User: The target is PerR, a bacterial peroxide stress regulator of the FUR family: MDDILNKYREKGFRLTPQRVSILEFLKDNTDHPTAEDIFSGIKKTHPTISLATVYNTVQALSDIGELTELTINSERKHYDPDTSVHHHIVCTTCKKIADVFVDYSESLHLPEEILSGFQVTGNHVDFSGICTGCVE

The starting binder is a nanobody, numbered sequentially along its chain: QVQLQESGGGLVQPGGSLRLSCAASGTILGRYSNGWYRQAPGKERELVASINFLGATKYAESVEGRFTISRDNVKNTLYLQMNSLKPEDTAMYYCRDYYTGSWGQGTQVTVSS

Structure prediction before any mutation:
Amino acid sequence: MDDILNKYREKGFRLTPQRVSILEFLKDNTDHPTAEDIFSGIKKTHPTISLATVYNTVQALSDIGELTELTINSERKHYDPDTSVHHHIVCTTCKKIADVFVDYSESLHLPEEILSGFQVTGNHVDFSGICTGCVE
Amino acid sequence: QVQLQESGGGLVQPGGSLRLSCAASGTILGRYSNGWYRQAPGKERELVASINFLGATKYAESVEGRFTISRDNVKNTLYLQMNSLKPEDTAMYYCRDYYTGSWGQGTQVTVSS
């Protein structure tokens, strides 16, 4: 954690106790939380935290490239601390998101008229479905 | 009131096995990820194993192949089966529910001859 905190200081990220708690919540988190999820998860241990602090913190982390903002759910932004290239699926009922670690580059084909105008550098695939907890 | 109650820790010889349990009340496990963390004296708390809402599991490299996380949604209980225990596994083990951000009180595992 101390080495991680030094990394953020070197990127100009101001560290407050409340911001450190948000970083700790996000560490190892694969649930793609919303700002409201982060707020609820931290409030028990930091009861003076505000939702505004959470919003400002996730925006600051996104601005320095340490957090990926997911828009796969049109109603609310979700956040992914794993900034590596990968894909996602969202449940259209409960809006939970799961990671998809598959390379789809050979499965995705662009029309020739588009390829002639672009040097393709990557892809990003968002899937939609209904999770097993919601299929009833 | 959310409570996570760990049990199953203890003193065990190297190569032995323990099964940790975390019984939850005031929350329902499996809405988000649930996880086992551990903290040895003088070290930071580290993730040992997690299980997401779909049942997919993830393990720390140091325990992969030896530990198995599972969740019983009917009993609302999280488990950690620990096999082939080593002295390096000695730590306080904590259960976490990511939906509520809650931690258990911990259960001590000591691996010593």

How does it sit?

Reply: All structures and outcomes here are computed predictions, and real binding may differ. In CDR1, Arg31's backbone hydrogen-bonds to target Lys96, Tyr32 to target Asp37, and Ser33 to target Asp31. CDR2's Phe53 rests on the target's Lys96–Ala98 strand, CDR3's Tyr98 on target Asn29, and framework Leu47 on target Asp28.

User: Binder Ser33 bonds to target Asp31, and Thr100 grazes target Ser40, Gly41 and Lys44. Would S33D/T100S be an upgrade?

Reply: No, a large predicted downgrade, with no reliable pose. Aspartate may repel target Asp31, though this trial cannot separate the replacements.

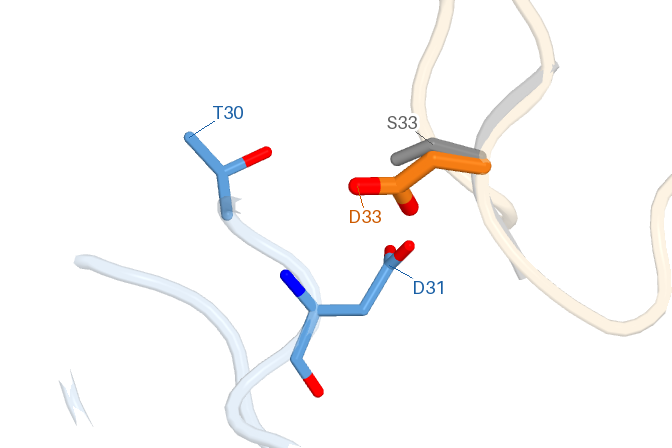
S33D overlaid on the earlier pose, with the old side chain gray, the new orange, and target Thr30 and Asp31 blue. Dashes in these pictures mark polar contacts in a single prediction; a bond that most other predictions lack is treated as absent in the text.

User: Is T100Y, at that same lightly touching position, going to bind worse?

Reply: No, about equally in the prediction. Tyrosine lies against target Lys44, while binder Tyr37 gains a bond to target Asp28 and binder Arg96 to target Glu24's backbone. These bring no clear benefit, so the starting design stays.

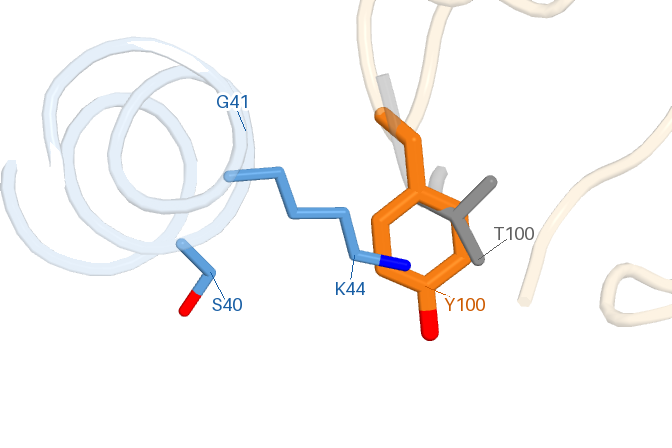
T100Y beside target Ser40, Gly41 and Lys44.

User: Binder Tyr32 contacts target Asp31, Asp37 and Lys96, next to Ser33's bonds. Does Y32I/S33N impair binding?

Reply: Yes, predicted binding is badly impaired, and the placement becomes uncertain. Isoleucine lacks tyrosine's hydroxyl, and asparagine may be too large for serine's spot.

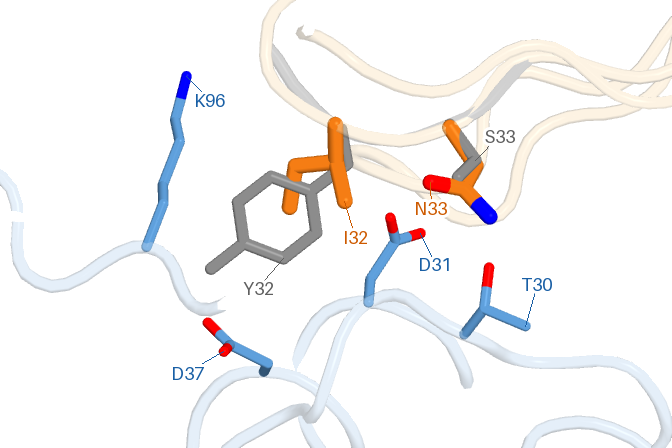
Y32I/S33N overlaid on the earlier pose, with target Thr30, Asp31, Asp37 and Lys96.

User: Binder Ile28 makes no lasting target contact. What would you anticipate from I28T?

Reply: Essentially no predicted change. Threonine makes none either, which probably explains it, and it is not kept.

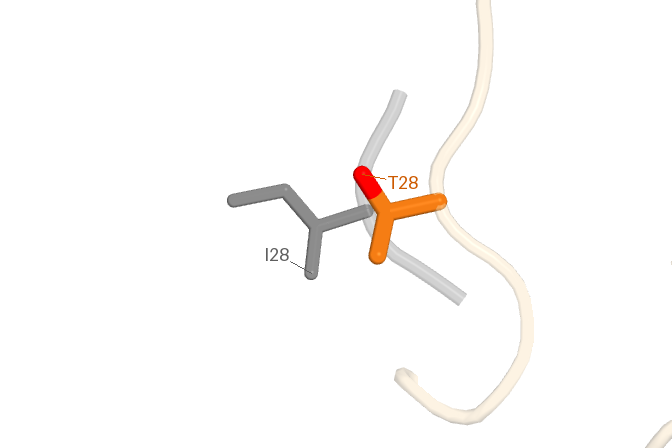
I28T, with no target residue close enough to draw.

User: Binder Gly30 brushes target Lys96. Does G30K reduce affinity?

Reply: No, predicted affinity rises greatly, making this the best design so far. Lys30 itself has no stable target contact. Elsewhere, binder Tyr37 bonds to target Asp28 and binder Arg96 to the backbone of target Glu24 and Phe25, while binder Tyr32 loses its packing on target Asp31 and bond to Asp37. Replacing flexible glycine may reshape the loop, or positive charge may suit this acidic surface.

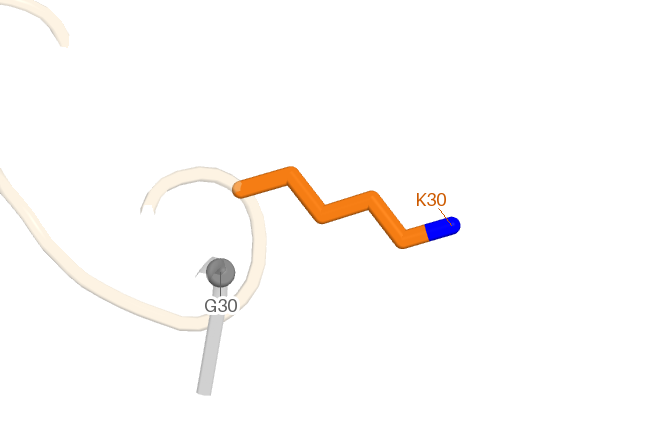
G30K, with no target residue near enough to show.

User: With Lys30 kept, binder Ser33 bonds to target Thr30 and Asp31, and Thr100 skims target Phe25 and Gly41. What happens with S33D/T100S now?

Reply: Predicted binding drops sharply, with no dependable pose. Lys30 apparently cannot offset the pair.

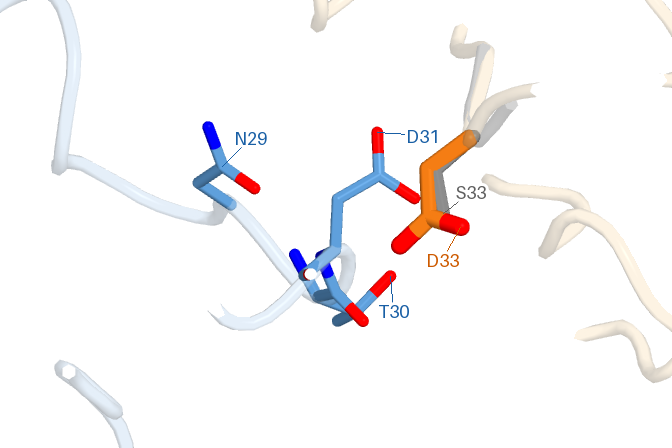
S33D overlaid on the earlier pose, with target Asn29, Thr30 and Asp31.

User: Binder Tyr98 rests against target Asp28 and Asn29. Suppose someone swapped in Y98R. Would that be an upgrade?

Reply: No, a large predicted downgrade. Arginine still meets target Asn29 and bonds to the backbone of target Phe25, Lys27 and Asp28. However, binder Arg96 loses its bonds to target Phe25 and Lys27, and binder Tyr37 its bond to target Asp28. The arginines probably compete for the same backbone oxygens.

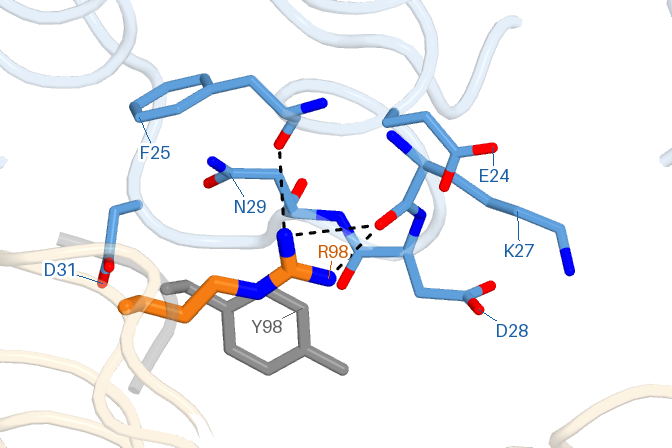
Y98R among target Glu24, Phe25, Lys27, Asp28, Asn29 and Asp31.

User: Is S33D alone, replacing the serine bonded to target Thr30 and Asp31, going to bind worse?

Reply: Yes, far worse in the prediction, with no settled pose. This replacement is enough by itself, plausibly because it puts a negative charge where target Asp31 had a hydrogen-bond donor.

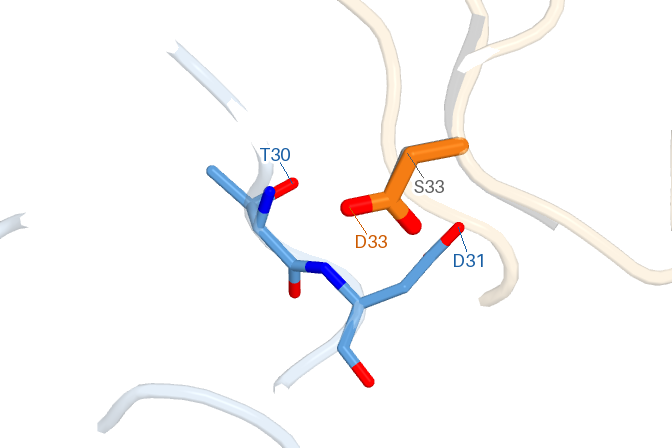
S33D overlaid on the earlier pose, with target Thr30 and Asp31.

User: Binder Arg96 bonds to the backbone of target Glu24, Phe25 and Lys27, while Tyr98 covers target Asp28 and Asn29. Does R96Y/Y98N impair binding?

Reply: Yes, modelled binding is severely impaired, and no convincing complex forms. Losing arginine's hydrogen bonds, the ring's packing, or both could be responsible.

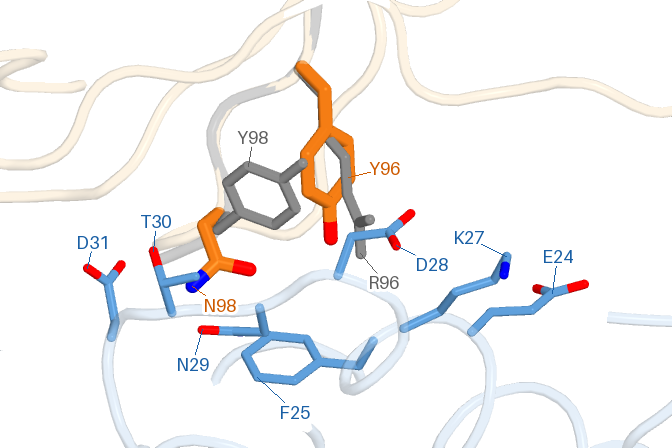
R96Y/Y98N overlaid on the earlier pose, with target Glu24, Phe25 and Lys27 through Asp31.

User: Binder Lys58 has no steady partner, and Tyr99 grazes target Phe25, Asp31, Asp37 and Gly41. What would you anticipate from K58W/Y99N?

Reply: A steep predicted decline, without a reliable pose. Those sparse contacts do not explain it.

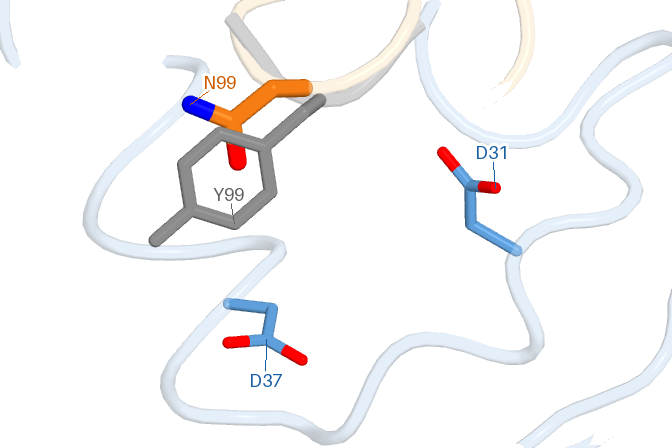
Y99N overlaid on the earlier pose, with target Asp31 and Asp37.

User: Binder Arg31 bonds through its backbone to target Lys96, with their positive charges close. Does R31F reduce affinity?

Reply: No, predicted affinity seems steady, so Arg31 stays. Phenylalanine removes the charge and keeps the bond, suggesting that the backbone matters more here.

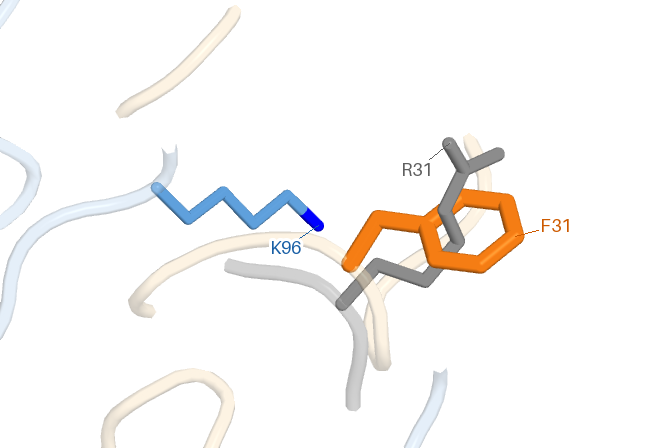
R31F beside target Lys96.

User: Back to binder Arg96, on the target's backbone, and Tyr98, on target Asp28 and Asn29. What happens with R96A/Y98D?

Reply: Binding is expected to fall heavily, and no clear pose emerges. Alanine cannot make arginine's bonds, and aspartate may repel target Asp28; either could contribute.

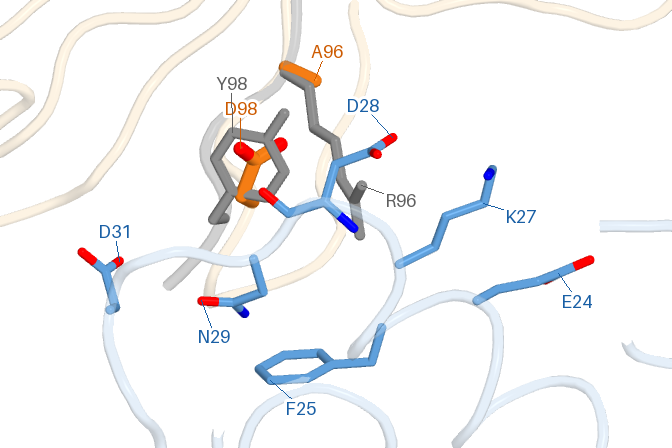
R96A/Y98D overlaid on the earlier pose, with target Glu24, Phe25, Lys27, Asp28, Asn29 and Asp31.

User: Binder Tyr99 touches the target only lightly, and Gly101 just reaches target Phe25. Would Y99I/G101W be an upgrade?

Reply: No, a predicted downgrade. Isoleucine brushes target Phe25 and Asp37, and tryptophan presses on target Glu24, Phe25 and Gly41. Binder Arg96 loses its bonds to target Glu24 and Lys27, perhaps displaced by the bulky ring.

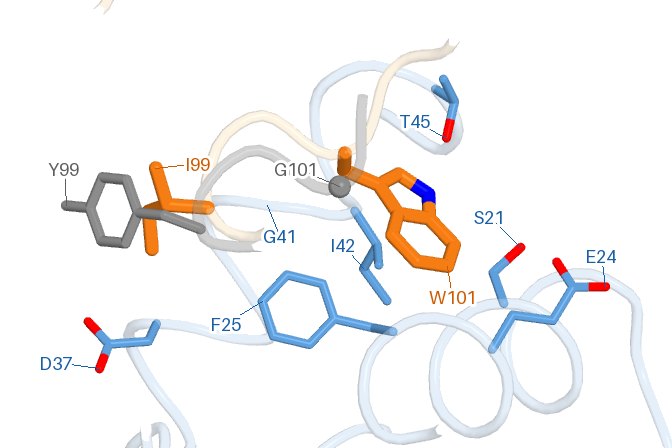
Y99I/G101W with target residues including Glu24, Phe25, Asp37 and Gly41.

User: Binder Tyr32 now only skims target Asp31, as Leu54 does target Ala98. Is Y32I/L54M going to bind worse?

Reply: Yes, far worse as modelled, with uncertain placement. Such faint contacts do not explain why, though Tyr32 might support its loop's shape.

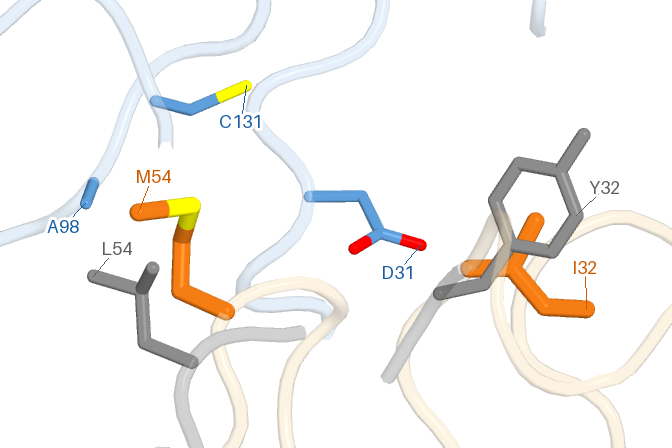
Y32I/L54M overlaid on the earlier pose, with target Asp31, Ala98 and Cys131.

User: Binder Leu54 grazes target Ala98, and Thr100 target Phe25 and Gly41. Does L54I/T100S impair binding?

Reply: No, it improves predicted binding and becomes the best design so far. Both positions keep their light contacts, and binder Phe53 now also reaches target Cys131. The neighboring isoleucine may reposition that ring, but neither replacement is isolated.

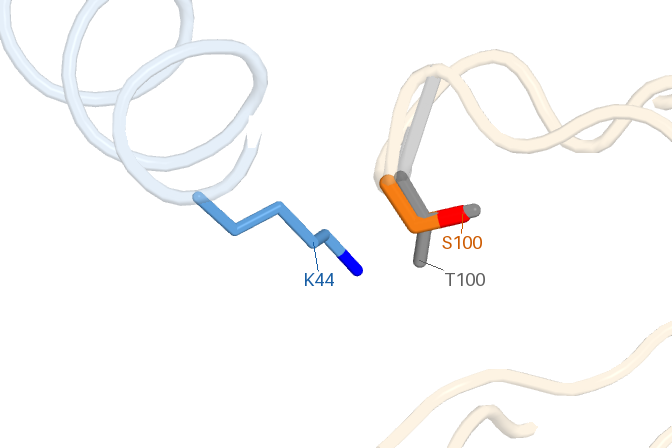
T100S near target Lys44.

User: Binder Tyr99 still brushes target Phe25, Asp31, Asp37 and Gly41, and Gly101 target Phe25. What would you anticipate from Y99I/G101A?

Reply: A predicted improvement, so both are kept. Isoleucine settles against target Asp37, and alanine against target Phe25 and Gly41. Since Ile99 also accompanied the tryptophan, the contrast suggests that a methyl group fits position 101 where a large ring disturbs binder Arg96.

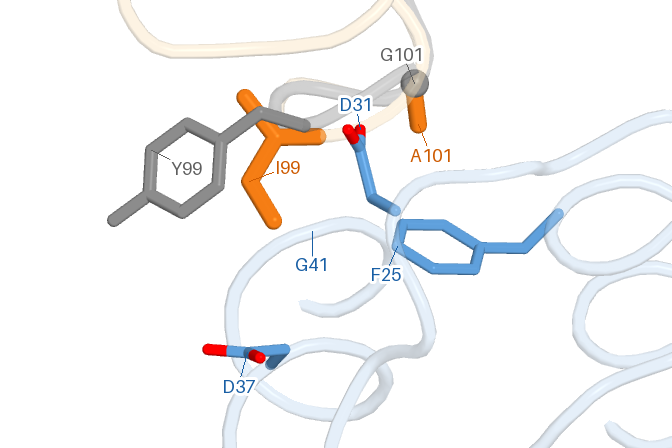
Y99I/G101A with target Phe25, Asp31, Asp37 and Gly41.

User: Which design is best overall?

Reply: The one carrying G30K/L54I/Y99I/T100S/A101 in place of the original residues, the last from G101A: QVQLQESGGGLVQPGGSLRLSCAASGTILKRYSNGWYRQAPGKERELVASINFIGATKYAESVEGRFTISRDNVKNTLYLQMNSLKPEDTAMYYCRDYISASWGQGTQVTVSS

It is predicted to bind far better than the start, with a confidently modelled interface.

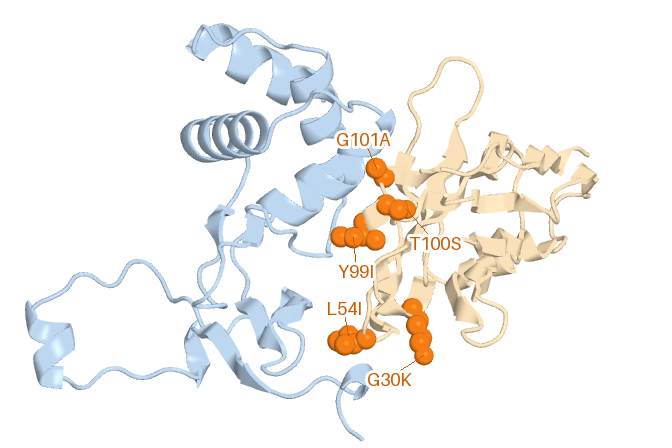
The final complex, with the target pale blue, the binder pale orange and changed side chains as orange spheres.

User: What does this target want from a binder?

Reply: The predictions favor hydrogen-bond donors and close packing around the target's acidic Glu24–Asp31 stretch. On the binder, that means small, neutral Ser33 for target Thr30 and Asp31, long Arg96 for the target's backbone, and Tyr37, Leu47 and Tyr98 around target Asp28. Aromatic Phe53 covers the target's strand and Cys131, beside Arg31's backbone bond.

They also favor lysine at binder position 30, Ile54 together with Ser100, and Ile99 together with small Ala101. They disfavor aspartate at 33, arginine at 98, K58W/Y99N, the pairs removing Tyr32 or Arg96, and probably bulk at 101. New contacts appear to be a poor trade when they cost Arg96 its hydrogen bonds.